How do you grip a surface built largely from leucine, methionine, valine and proline, with glutamate and arginine mixed in? Oily side chains offer no hydrogen bonds to steer a partner into place, while charged ones are costly to take out of water. That is the problem this mostly helical site on a cytoplasmic protein poses for an 82-residue minibinder.

The target: MLEPENMIKLANMKMPFGKYAGRCLIDLPEEYLLWFDKKGFPKGELGKLLQLCLALKVEGLEEVIRPLKRM

The starting binder: SREQRLFVAKILLVLLEIYIEIIKTQGPTLEEVEVFKRGLQKIKEVMEKYKDEFPEINKKAVKLIKEVEKLLEEREKKVKAQ

A model of the two together, with the target as the first chain:
């Protein structure tokens, strides 16, 4: 989704489980996100945010999210 | 695919508007200004790839990019004058 709050969440929300629990969503490795793409993203908001995160990383756009930290 | 590229191009417009709002309301430090500059440079690079495919989005992006640049320059000058 294109809502501004989702971009802010990518910069500030932490992964709640798994190998990278506690890491900011935008800092998750692209390979890890691709694994979710193959296995299936989590249901609900987290899954939508991870899909958005992957879309940005594929284009090399993660650094455009960094100014949004602590927002 | 074209749908994915359109989605990314629209995301860039949303991000530019967020940048403008944050810079106007949050008063970034000099360090934060540099972070915004790097993010803006990347937005410009990606938009250049899509400018011919999505000319109307590019037209909007150019206006917003100029506004961000103006705000960052003004903020930097203000902070340095202290």
């Amino acid at each position: 989704m294109l809502e501004p709050e989702n971009m802010i969440k990518l910069a500030n929300m932490k992964m709640p489980f798994g190998k990278y629990a506690g890491r900011c969503l935008i800092d998750l490795p692209e390979e890890y996100l691709l694994w979710f793409d193959k296995k299936g993203f989590p249901k609900g908001e987290l899954g939508k945010l991870l899909q958005l995160c992957l879309a940005l990383k594929v284009e090399g756009l993660e650094e455009v999210i960094r100014p949004l930290k602590r927002m | 695919s074209r749908e994915q590229r359109l989605f990314v191009a629209k995301i860039l417009l949303v991000l530019l508007e967020i940048y403008i709002e944050i810079i106007k309301t949050q008063g970034p430090t000099l360090e934060e200004v540099e972070v915004f500059k790097r993010g803006l440079q990347k937005i410009k690079e990606v938009m250049e790839k899509y400018k011919d495919e999505f000319p109307e989005i590019n037209k909007k992006a150019v206006k917003l990019i100029k506004e961000v640049e103006k705000l960052l320059e003004e903020r930097e000058k203000k902070v340095k004058a202290q």

All structures and binding outcomes here are computed predictions, not measurements. Each variant makes one swap in the parent, meaning the best design so far, and a swap is carried forward only if it improves on that parent.

Q: Does the V35I variant lose predicted affinity for the target?

A: No, predicted affinity is preserved. Val35, on the binder's second helix, rests against target Arg66 and Pro67. Isoleucine adds a carbon but touches only Pro67. Elsewhere, binder Phe7 picks up target Met1 and binder Tyr19 settles against target Val64, for no net gain.

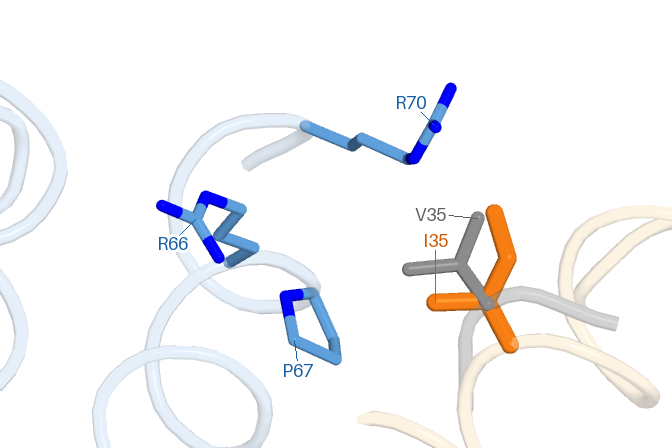
V35I beside target Arg66, Pro67 and Arg70, with the old side chain gray, the new one orange and target residues blue. Throughout, dashed lines are the polar contacts of just the one model drawn; the discussion ignores those that don't recur across predictions.

Q: Is I18M expected to bind more tightly or more loosely than the parent?

A: More tightly, in the model, and it becomes the parent. Ile18, on the binder's first helix, meets target Pro4, Met7 and Leu68. Methionine keeps these and also reaches Ile8. Its longer, flexible chain probably fits this oily patch better, even though binder Tyr19 and Ile22 lose touch with target Leu68.

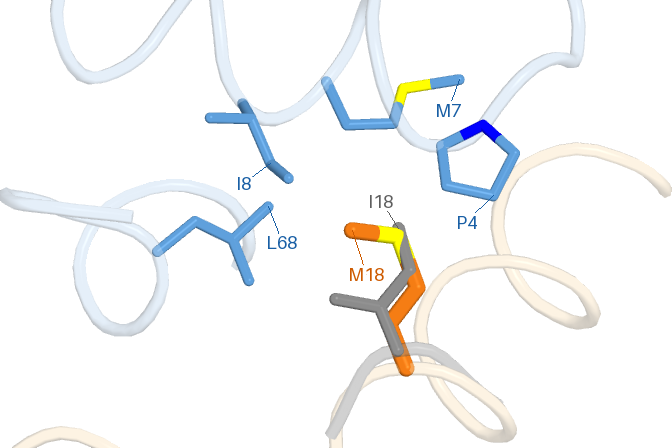
I18M with target Pro4, Met7, Ile8 and Leu68.

Q: Any predicted binding benefit from V35W?

A: No benefit and no harm are predicted. Tryptophan lies against target Arg66 and Pro67, as valine does, while binder Leu15 loses target Ile65. The big ring finds room but no new partner.

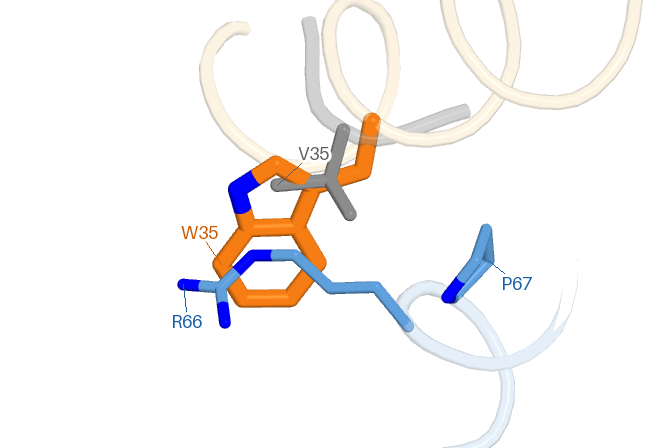
V35W with target Arg66 and Pro67.

Q: Does I22W cost any computed affinity?

A: No, computed affinity holds. Ile22 on the binder's first helix touches target Met71, and tryptophan adds Arg70. Other contacts shuffle, with binder Tyr19, for example, trading target Pro67 for Leu68. The gains and losses may simply cancel.

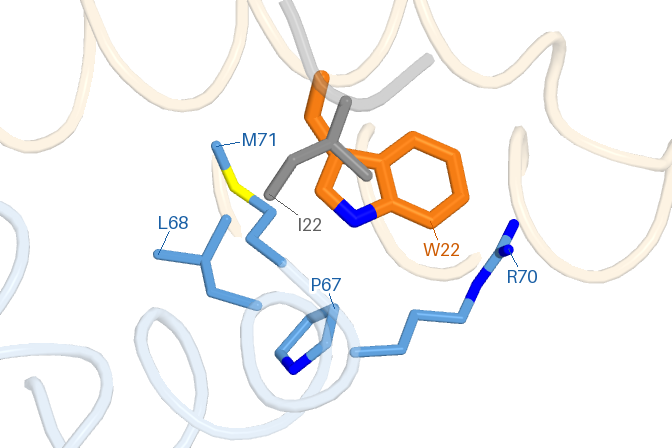
I22W with target Pro67, Leu68, Arg70 and Met71.

Q: Does F7L tighten or loosen modelled binding?

A: Neither; it is predicted to bind about as well. Phe7 on the binder's first helix spans target Met1, Leu2 and Leu52, whereas the smaller leucine reaches only Leu2. The ring's extra contacts seem to add little.

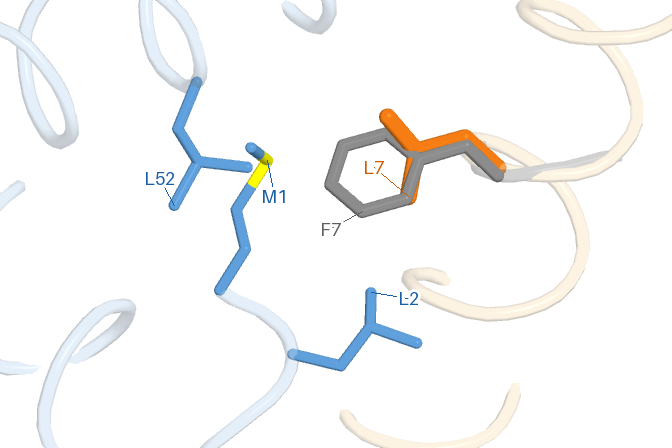
F7L with target Met1, Leu2 and Leu52.

Q: Is any binding benefit expected from K77A?

A: None is predicted, and no penalty either. Position 77 sits on the binder's third helix, where neither lysine nor alanine makes lasting contact with the target.

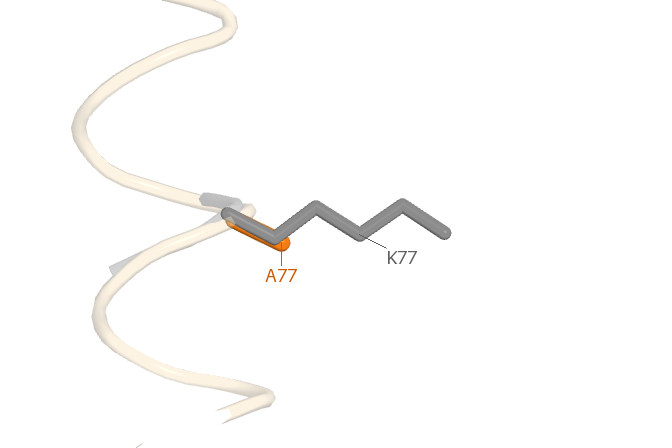
K77A, with no target residue near enough to draw.

Q: Does the V35D variant lose predicted affinity?

A: No, the prediction is about level. Aspartate keeps valine's contact with target Arg66 but drops Pro67, and no salt bridge appears despite the opposite charges. Binder Ile11 and Leu15 also lose target Leu56 and Ile65, respectively, at no apparent cost.

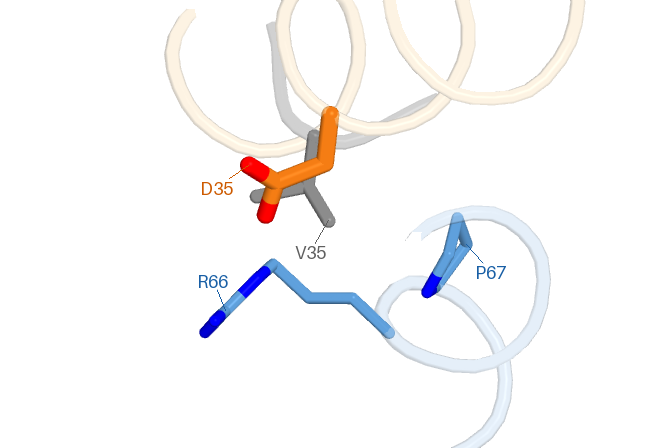
V35D with target Arg66 and Pro67.

Q: Should we expect a tighter or a looser grip from F36I?

A: Neither; modelled binding is much the same. Phe36 on the binder's second helix leans on target Pro67, and so does isoleucine. That contact apparently does not need an aromatic ring.

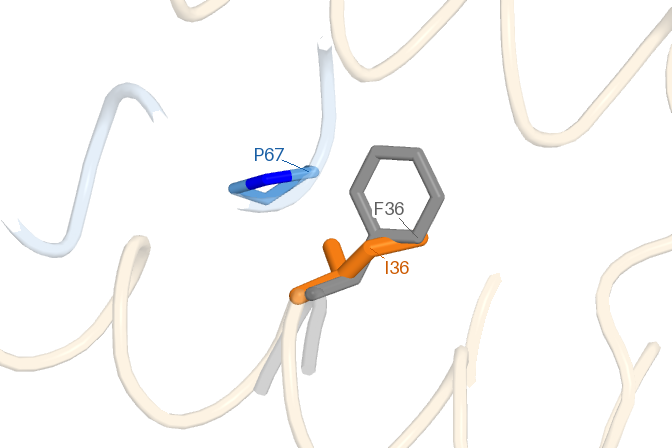
F36I with target Pro67.

Q: Any computed benefit from K49I?

A: No predicted benefit, and no harm. Lys49 on the binder's second helix forms a salt bridge with target Glu59, while isoleucine has no steady partner. The bridge may be worth little, as is common when water competes for both charges.

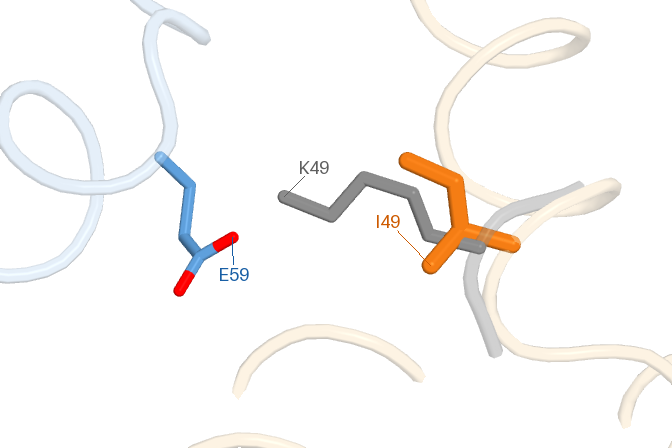
K49I with target Glu59.

Q: Does the I11V variant give up modelled affinity?

A: No, it gains predicted affinity, and I11V joins I18M in the parent. Ile11 on the binder's first helix contacts target Leu2, Met7 and Leu56. Valine, one carbon smaller, keeps Leu2 and Met7 but lets go of Leu56. It may ease crowding, though the contacts alone do not explain the gain.

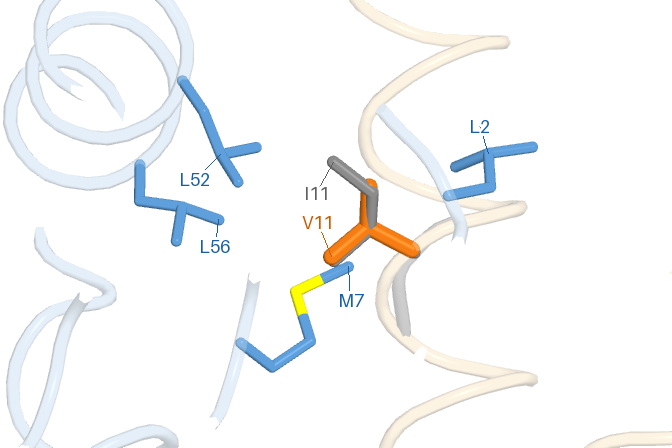
I11V with target Leu2, Met7, Leu52 and Leu56.

Q: Is V35M predicted to bind more tightly or more loosely?

A: Neither; it roughly matches the parent in the model. Methionine retains valine's contact with target Pro67 and loses Arg66. Here its extra length reaches nothing new.

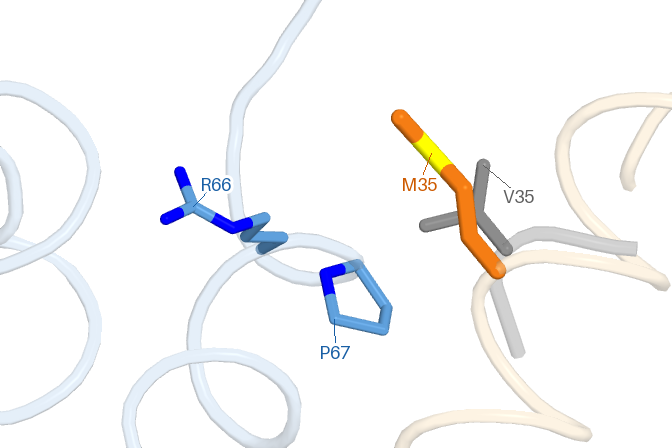
V35M with target Arg66 and Pro67.

Q: Does Y50W bring any modelled benefit?

A: Yes, a predicted benefit, so the parent now carries I11V/I18M/Y50W. Tyr50 on the binder's second helix hydrogen-bonds to target Glu59, whereas tryptophan lies against that residue without the bond. Binder Val8 shifts from target Glu59 to Ala55, and binder Leu12 gains target Val64. Better nonpolar packing plausibly outweighs the lost hydrogen bond.

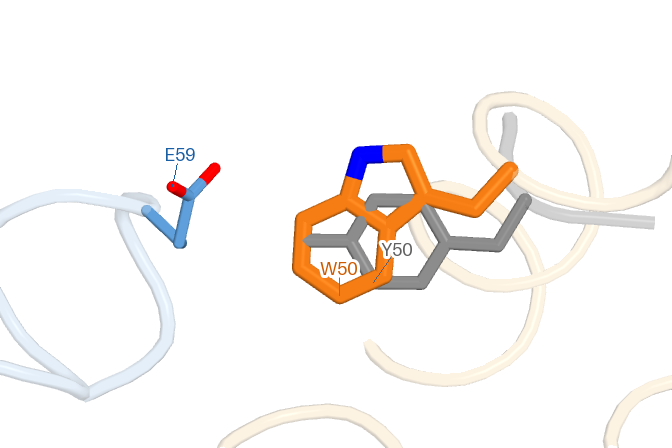
Y50W with target Glu59.

Q: Does predicted affinity drop with V33I?

A: No, it is preserved in the model. Position 33 is on the binder's second helix, but neither valine nor isoleucine consistently touches the target from there.

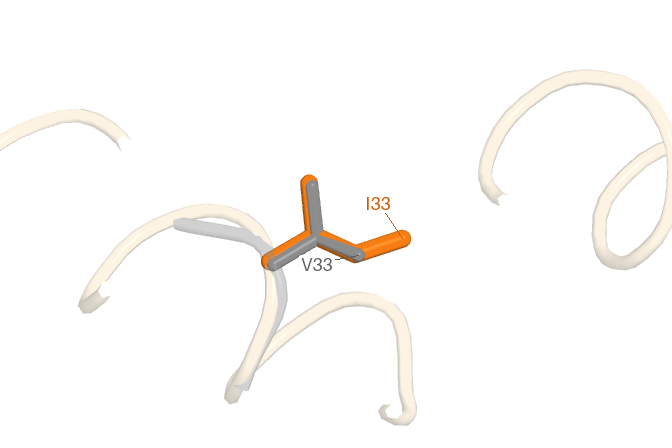
V33I, with no target residue close enough to show.

Q: Does V8N make computed binding tighter or looser?

A: Far looser, by prediction, so the parent stands. Val8 on the binder's first helix sits against target Ala55. Asparagine hydrogen-bonds to that residue's backbone and touches target Leu61, while binder Phe36 and Lys42 gain target Met71 and Val64, respectively. Added contacts evidently do not guarantee a better design. A likely reason is that the amide sheds water to enter an oily spot, and the backbone bond cannot repay the cost.

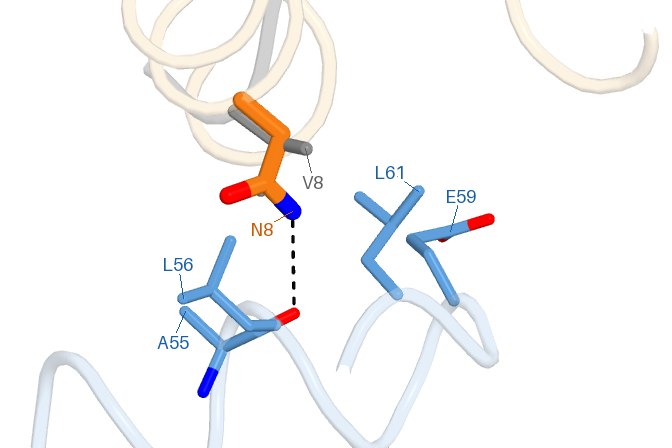
V8N with target Ala55, Leu56, Glu59 and Leu61.

Q: Any expected gain from V35L?

A: No gain or loss is predicted. Leucine keeps target Pro67 but misses Arg66, which valine reaches, and binder Leu12 slips off target Val64. As with the other swaps here, the choice of side chain seems to matter little.

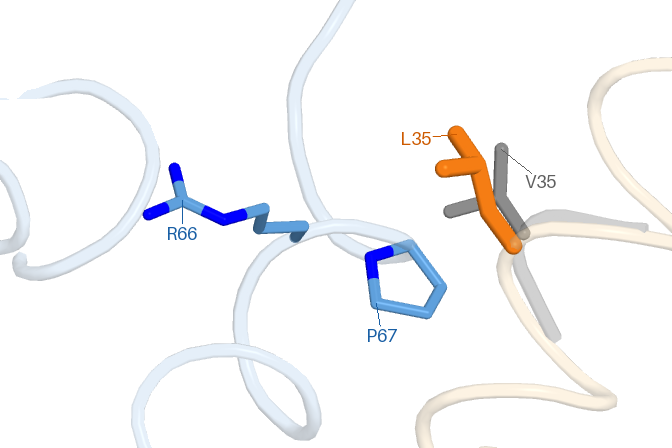
V35L with target Arg66 and Pro67.

Q: Does the E32K variant lose computed affinity?

A: No, predicted affinity stays about the same. Glu32 on the binder's second helix has no stable target contact. Lysine rests on target Pro67 and hydrogen-bonds to the backbone of Pro67 and Lys69. Pinning down a flexible, well-hydrated side chain may cost as much as those bonds return.

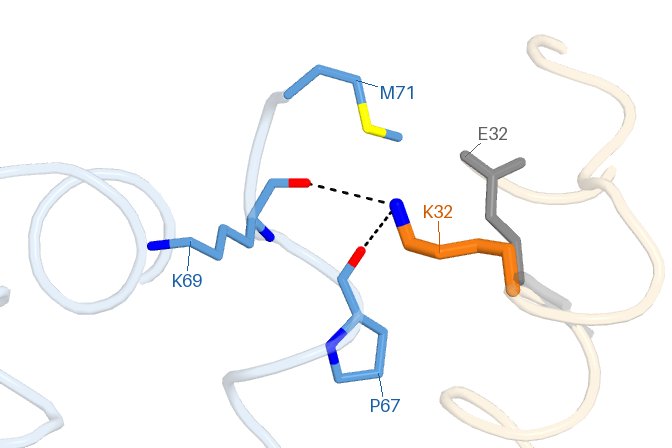
E32K with target Pro67, Lys69 and Met71.

The best design overall is I11V/I18M/Y50W. It ranks far above the start in predicted binding, and its interface is modelled with confidence.

Its sequence: SREQRLFVAKVLLVLLEMYIEIIKTQGPTLEEVEVFKRGLQKIKEVMEKWKDEFPEINKKAVKLIKEVEKLLEEREKKVKAQ

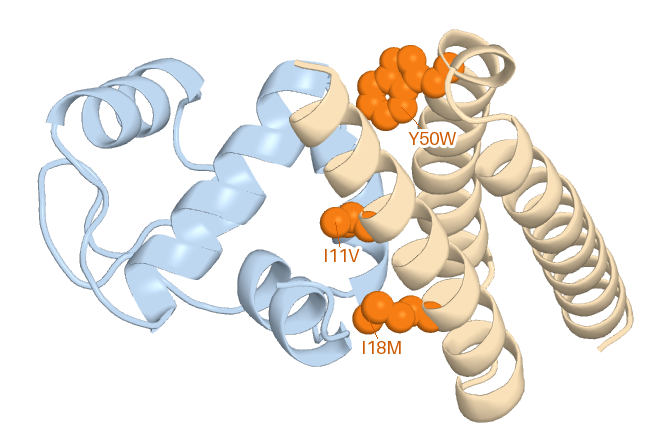
The final complex, with the target pale blue, the binder pale orange and side chains that differ from the start as orange spheres.

So what does this target want? The predictions favor a mostly nonpolar face spread over two helices. On the binder's first helix, Phe7, Val8, Val11, Leu12, Val14, Leu15 and Met18 cover the target's oily surface, while Tyr19 hydrogen-bonds to the backbone of target Val64. On the second, binder Phe36, Ile43, Val46 and Trp50 meet target Pro67, Val64, Leu61 and Glu59, respectively. Several of these positions are never varied, so their roles rest on the modelled structure alone.

Among the side chains compared, the predictions prefer flexible methionine at binder position 18, compact valine at 11, broad tryptophan at 50 and nonpolar valine at 8. They tolerate the swaps tried at 7, 22, 35, 36 and 49, and give no reward for extra hydrogen bonds from 32 or for changes off the interface at 33 and 77. What they warn against is a polar amide at position 8, even one that finds a hydrogen bond.